The starting design is a 65-residue minibinder that rests two helices against its target, the putative L,D-transpeptidase YkuD from Bacillota.

Target sequence: MYLSPYIYSFLPLLRSPASYSITINVAARQLTLFKDGKVFKSYPVAVGKPSTPTPRGNFTIINKAVNPGGPFGARWLGLSKKGYGIHGTNNPSSIGKAVSNGCIRLHNPNVIELYNLVPIGTPVRIV

Starting design: QSREQEKSVARQLFAHFMRIFGEKLRALVAAMGAGDPARAREAFRQTRENQEYALEYFLRWLELQ

Co-folded model of the target and the binder:
Amino acid sequence: MYLSPYIYSFLPLLRSPASYSITINVAARQLTLFKDGKVFKSYPVAVGKPSTPTPRGNFTIINKAVNPGGPFGARWLGLSKKGYGIHGTNNPSSIGKAVSNGCIRLHNPNVIELYNLVPIGTPVRIV
Amino acid sequence: QSREQEKSVARQLFAHFMRIFGEKLRALVAAMGAGDPARAREAFRQTRENQEYALEYFLRWLELQ
Repeated sequence: MYLSPYIYSFLPLLRSPASYSITINVAARQLTLFKDGKVFKSYPVAVGKPSTPTPRGNFTIINKAVNPGGPFGARWLGLSKKGYGIHGTNNPSSIGKAVSNGCIRLHNPNVIELYNLVPIGTPVRIV
Repeated sequence: QSREQEKSVARQLFAHFMRIFGEKLRALVAAMGAGDPARAREAFRQTRENQEYALEYFLRWLELQ
């Protein structure tokens, strides 16, 4: 049984996965998640302190883990910059501050949501 | 999820703690040069903590080979 060529042309549009991107504004301590080019969610974050700054630039998510161990809270989303990532925290009072060793920290519920939404390869711009 | 993903995560977390270990080691040397034992004690504790985490992720990487 064959689907019509015109039905086949429309099926990917109806089922296309969302296209996500992330922008992190270090000065504002905010992570913005874009879905299909539009602001979808915004989360407060901790960023690096001035002596150990969060790197600026354009990166991608290259790996992900549930419960990575150590001080990383519930999730790890690794950046294409070696040794940096977006992760949860066991110190929620740090959120909103420039206090980390360069990684981006979210509250654990927020990083769980982010983990579930974005695939490996998601672009991450840090400004 | 995949074994390659788990290896990649272990390498990256090892690299993370080794970077911080280096930063704290420099802070320890600076605190000793300044004659500041409270700062030195805290910096030393932090070098130990980050080294222990780095070891954990190195051993995880080894187990995945």

Helix 1 supplies most of the interface. Its Val9, Leu13, His16 and Phe17 cover a patch around the target's Phe72 and Trp76, while its Gln12 and Arg19 hydrogen-bond to the target's backbone. From helix 2, Tyr53 and Tyr57 meet the target loop running from Pro68 to Pro71. Every structure and every change in binding described here is a prediction, not a measurement.

## Tyrosine at 12

What does Q12Y, a larger, aromatic side chain in helix 1, do to the starting design?

Result: The modelled interface deteriorates sharply. The binder's Gln12 lies against the target's Trp76 and hydrogen-bonds to its Asn63 and the backbone of its Leu79 and Tyr84. The variant has no reliable placement, plausibly because a bulky ring cannot stand in for an amide that both donates and accepts hydrogen bonds. The starting design remains the current lead.

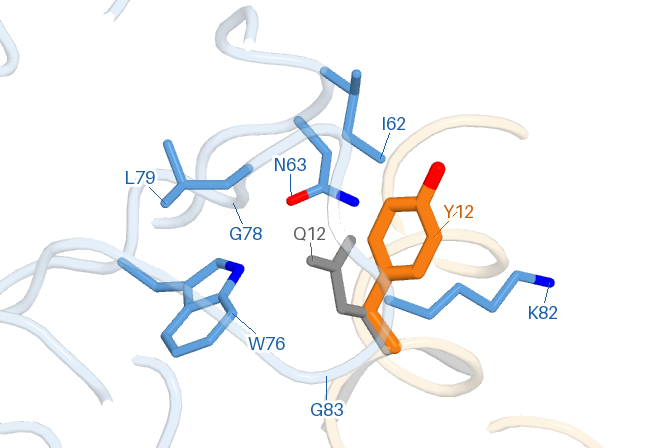
Q12Y laid onto the earlier pose, with the old side chain gray, the new one orange and target residues, including Asn63 and Trp76, blue. Throughout, dashed lines are the polar contacts of just the one model drawn; the discussion ignores those that don't recur across predictions.

## Alanine at 9

How does V9A, which trims a helix 1 side chain, fare?

Result: It is predicted to impair binding severely. The binder's Val9 nestles among the target's Asn63, Ala65 and Trp76. No dependable pose emerges with alanine, whose single methyl group probably leaves that space underfilled.

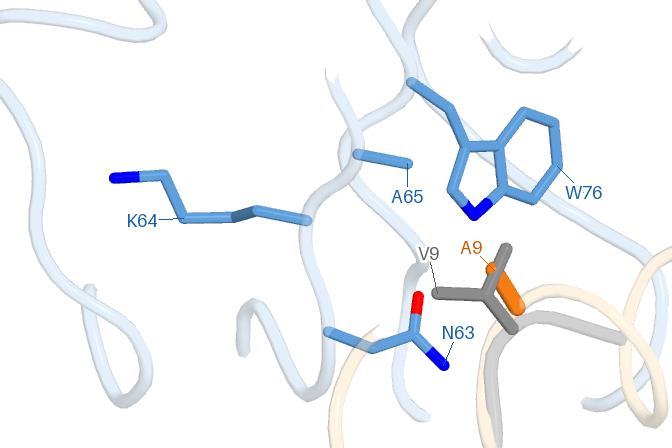
V9A superimposed on the earlier pose, near the target's Asn63, Ala65 and Trp76.

## Alanine at 57

What happens when Y57A removes a ring from helix 2?

Result: Predicted binding falls steeply. The binder's Tyr57 hydrogen-bonds to the backbone of the target's Pro68, Gly69 and Gly70. Alanine has neither the reach nor a polar tip, which may be why this variant's placement is uncertain.

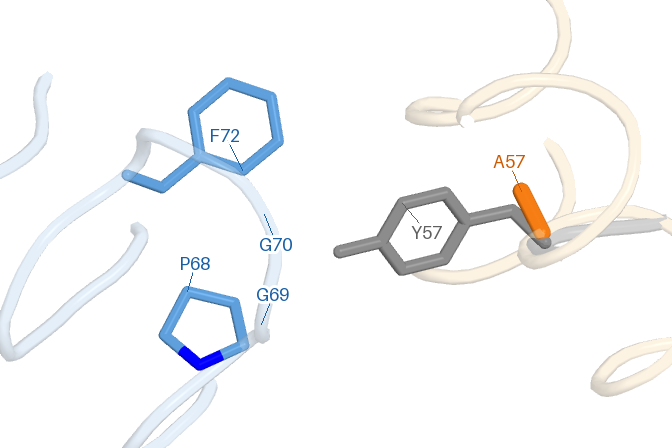
Y57A laid onto the earlier pose, beside the target's Pro68, Gly69 and Gly70.

## Serine at 57

And Y57S, which keeps a hydroxyl on a short side chain?

Result: The modelled interface is far poorer than the current lead's, and the pose is unresolved. Serine's hydroxyl probably sits too close to the helix to reach the target backbone that tyrosine engages.

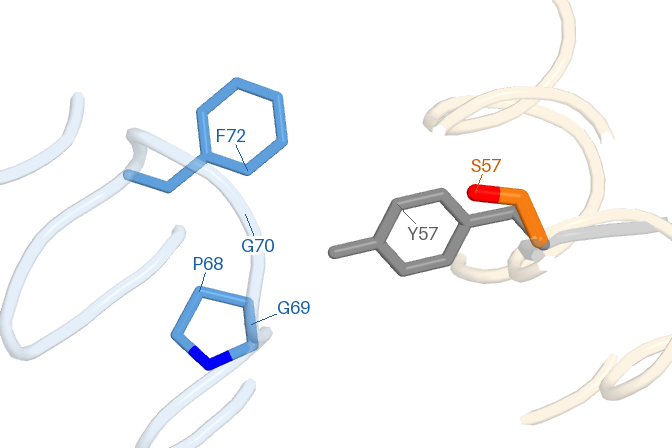
Y57S overlaid on the earlier pose, with the target's Pro68, Gly69 and Gly70.

## Glutamate at 12

What follows from Q12E, which preserves shape but adds a negative charge?

Result: This edit is predicted to impair binding. The binder's Glu12 touches the target's Ile62 and bonds to its Gly83 backbone, but glutamine's bonds to the target's Asn63, Leu79 and Tyr84 are gone, as is the contact with its Trp76. A carboxylate cannot donate hydrogen bonds, so the site seems to prefer the amide.

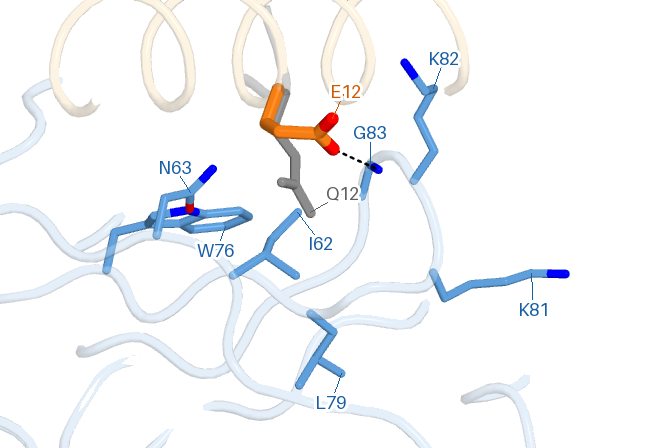
Q12E among the target's Ile62, Asn63, Trp76 and Gly83.

## Methionine at 19

How does helix 1 take R19M, an exchange of arginine for a flexible, uncharged chain?

Result: The modelled interface deteriorates greatly. The binder's Arg19 leans on the target's Tyr84 and hydrogen-bonds to the backbone of its Gly83 and Asn101. Methionine cannot donate those bonds, a likely reason that no convincing pose is found.

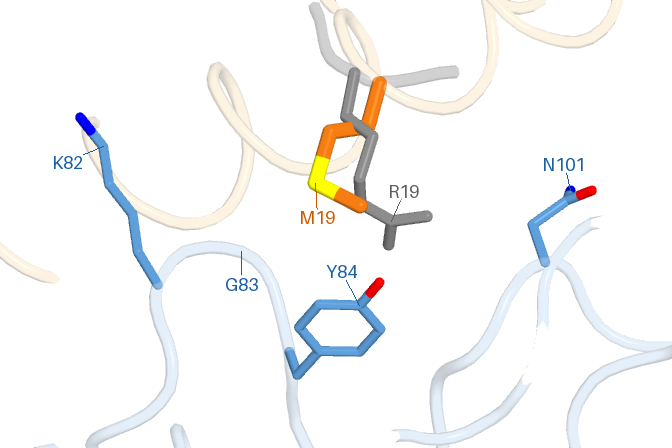
R19M beside the target's Gly83, Tyr84 and Asn101.

## Leucine at 19

What about a branched hydrophobic side chain, with R19L?

Result: Binding is predicted to weaken. The binder's Leu19 keeps the contact with the target's Tyr84 but loses arginine's backbone bonds, while the binder's Gln12 gains packing against the target's Gly78 and Gly83. Packing apparently makes up for only part of what arginine provides.

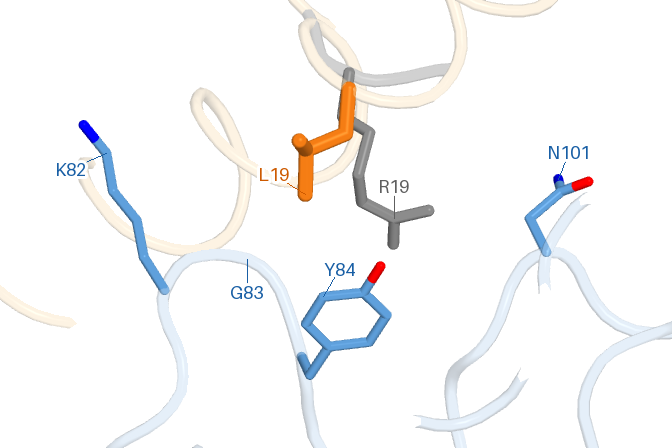
R19L with the target's Gly83, Tyr84 and Asn101.

## Leucine at 53

What does Y53L, an aromatic-to-aliphatic edit in helix 2, bring?

Result: A large loss in predicted binding. The binder's Tyr53 lies against the target's Gly70 and Pro71, and with leucine the binder cannot be placed with confidence. A flat ring probably suits this surface, since aromatic faces stack well on proline and exposed backbone.

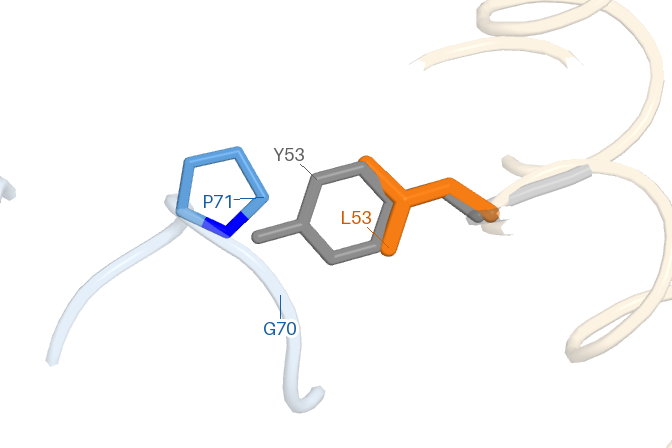
Y53L laid onto the earlier pose, next to the target's Gly70 and Pro71.

## Threonine at 53

How does the small, polar side chain of Y53T compare?

Result: The modelled interface deteriorates heavily relative to the current lead, leaving the pose in doubt. Threonine is likely too small to cover the target's Gly70 and Pro71 as tyrosine does.

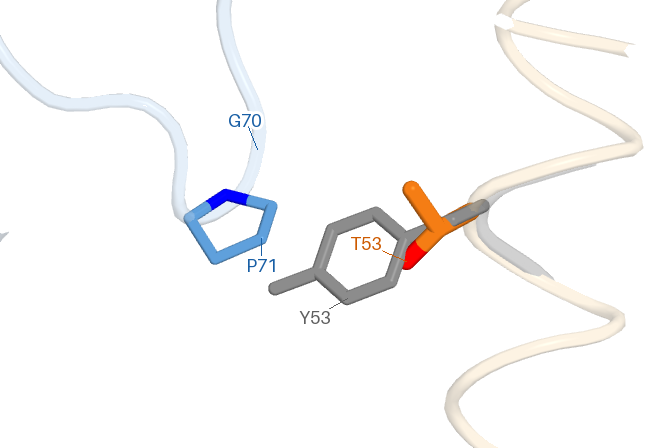
Y53T superimposed on the earlier pose, by the target's Gly70 and Pro71.

## Leucine at 20, phenylalanine at 60

What happens when I20L/R60F alters both helices?

Result: The pair is predicted to impair binding greatly. In the current lead, Ile20 rests on the target's Asn101, and Arg60 only grazes the target's Pro68. The variant gives no trustworthy pose, so the loss cannot be traced to either edit.

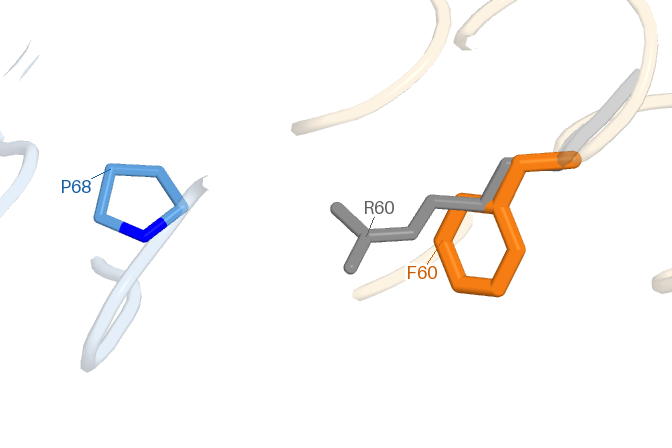
R60F overlaid on the earlier pose, near the target's Pro68.

## Phenylalanine at 19

What does an aromatic ring do in place of arginine, as in R19F?

Result: The modelled interface deteriorates, and the binder's position is uncertain. Phenylalanine could in principle lie against the target's Tyr84, but it has no donors for the backbone of the target's Gly83 and Asn101, which probably explains the loss.

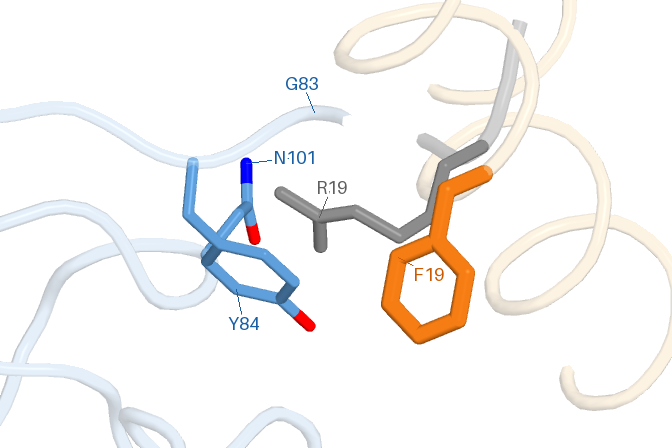
R19F near the target's Gly83, Tyr84 and Asn101.

## Proline at 19

And R19P, whose side chain closes back onto the backbone?

Result: Predicted binding drops sharply, with no settled pose. Proline gives up arginine's hydrogen bonds and may also distort helix 1, since it lacks the backbone NH on which a helix relies.

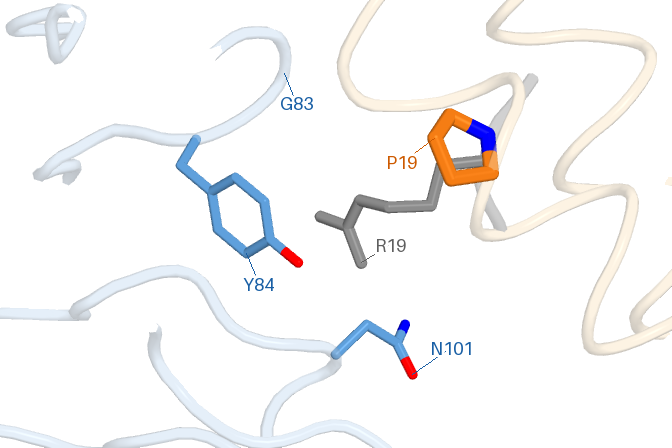
R19P laid onto the earlier pose, with the target's Gly83, Tyr84 and Asn101.

## Tyrosine at 19, tryptophan at 60

How does R19Y/R60W, which makes an arginine in each helix aromatic, turn out?

Result: The modelled interface becomes far worse, and its geometry is unreliable. Losing the bonds from the binder's Arg19 to the target backbone would fit the earlier variants, though tryptophan's bulk near the target's Pro68 may contribute.

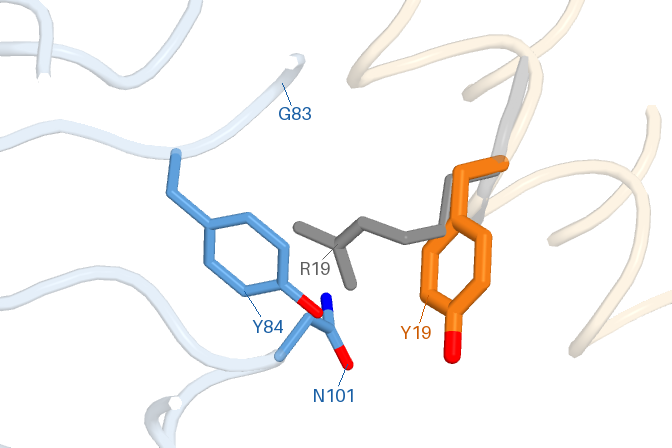
R19Y superimposed on the earlier pose, beside the target's Gly83, Tyr84 and Asn101.

## Tyrosine at 16

What comes of H16Y, a larger ring in the middle of helix 1?

Result: The modelled interface improves, and this variant becomes the current lead. Like histidine, the binder's Tyr16 contacts the target's Phe72 and Gly83; it gives up a hydrogen bond to that glycine's backbone but reaches the target's Cys103. Elsewhere, the binder's Ser8 and Gln12 gain packing against the target's Asn63 and Gly78 respectively, while the binder's Tyr53 loses touch with the target's Pro71. The added packing seems to outweigh these losses.

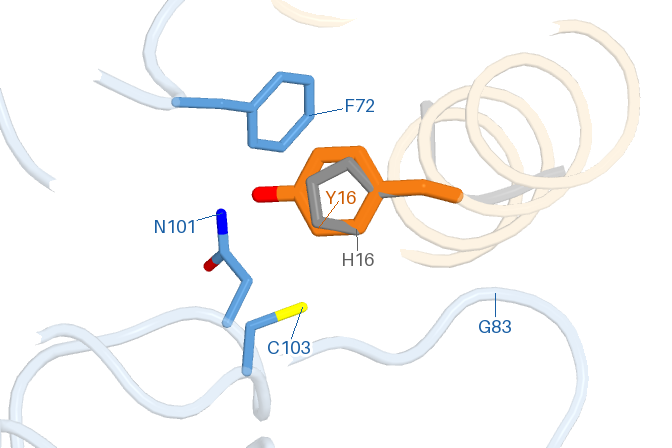
H16Y among the target's Phe72, Gly83, Asn101 and Cys103.

## Phenylalanine at 13, tryptophan at 19

With H16Y carried forward, what does L13F/R19W do in helix 1?

Result: It is predicted to impair binding severely, and no firm pose emerges. The binder's Leu13 sits against the target's Phe72 and Trp76, where phenylalanine might be crowded. However, replacing the binder's Arg19 has been costly on its own, so the effect of L13F is unknown.

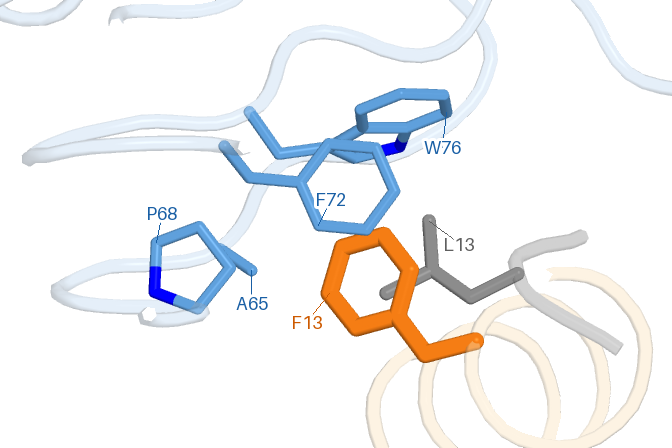
L13F with the target's Ala65, Pro68, Phe72 and Trp76.

## Tyrosine at 15

What happens when A15Y enlarges a small side chain in helix 1?

Result: The edit is predicted to improve binding, and it joins H16Y in the current lead. Alanine and tyrosine both touch the target's Lys82, though a ring may cover more of lysine's long chain. Meanwhile, the binder's Gln12 loses its bond to the target's Asn63 and its contact with the target's Gly78, and the binder's Tyr57 lets go of the target's Gly70 backbone. The contacts alone do not explain the gain.

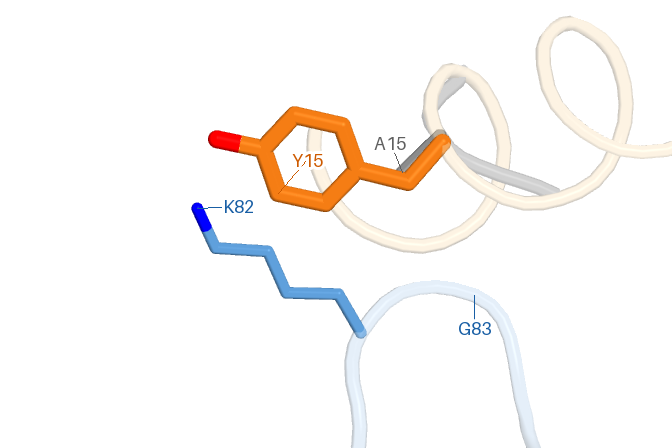
A15Y beside the target's Lys82 and Gly83.

## Glutamate at 11, isoleucine at 13

How does R11E/L13I, a charge reversal and a shifted branch point in helix 1, fare?

Result: The modelled interface improves, and both edits enter the current lead. Neither arginine nor glutamate at binder position 11 makes a lasting target contact, and Ile13 meets the target's Phe72 and Trp76 just as leucine does. Between them, the binder's Gln12 recovers its bond to the target's Asn63 and its contact with the target's Gly78, and now touches the target's Ile62. The helix may seat better, but neither edit can be credited alone.

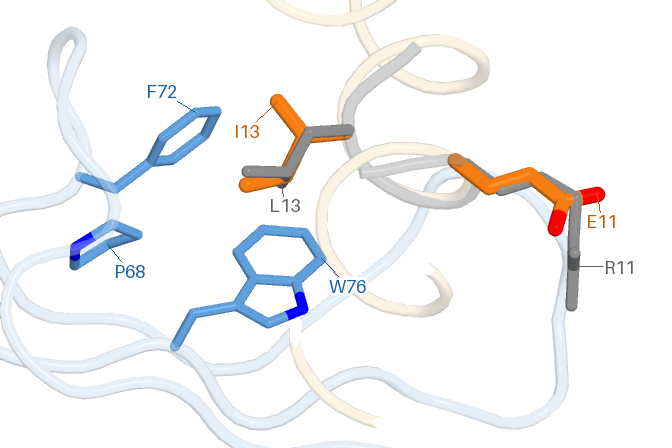
R11E/L13I with the target's Pro68, Phe72 and Trp76.

## What the target wants

The best design overall carries R11E/L13I/A15Y/H16Y. Its interface is confidently modelled, and it is predicted to bind far better than the starting design.

Final design: QSREQEKSVAEQIFYYFMRIFGEKLRALVAAMGAGDPARAREAFRQTRENQEYALEYFLRWLELQ

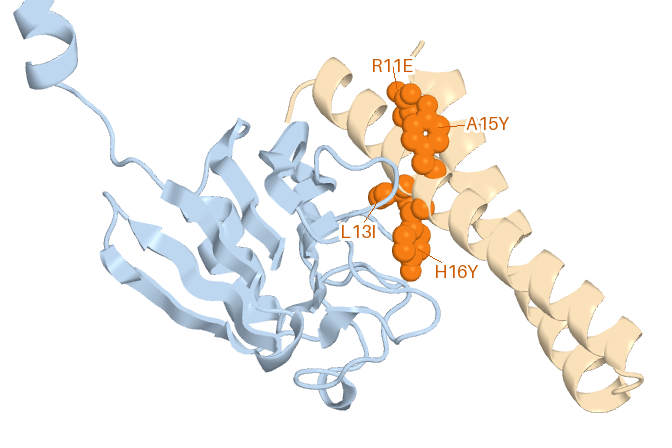
The whole final complex, with the target pale blue, the binder pale orange and side chains that differ from the start as orange spheres.

The predictions favor a binder that combines hydrophobic packing with hydrogen bonds to the target's backbone. In helix 1, that means branched aliphatic side chains at 9 and 13 against the target's Trp76, tyrosine at 16 spanning the target's Phe72 and Cys103, and tyrosine at 15 along the target's Lys82. The favored polar anchors are glutamine at 12, whose amide links the target's Asn63 to nearby backbone, and arginine at 19, which reaches the backbone of the target's Gly83 and Asn101. In helix 2, the predictions favor keeping tyrosine at 53 and 57, one to cover the target's Pro68 to Pro71 loop and the other to hydrogen-bond to it.

They disfavor smaller side chains at binder positions 9, 53 and 57, an acid or a bulky ring at 12, and hydrophobic residues, aromatics or proline at 19. Aromatics at 13 and 60 and leucine at 20 appear only in unfavorable pairs, so their individual effects remain open.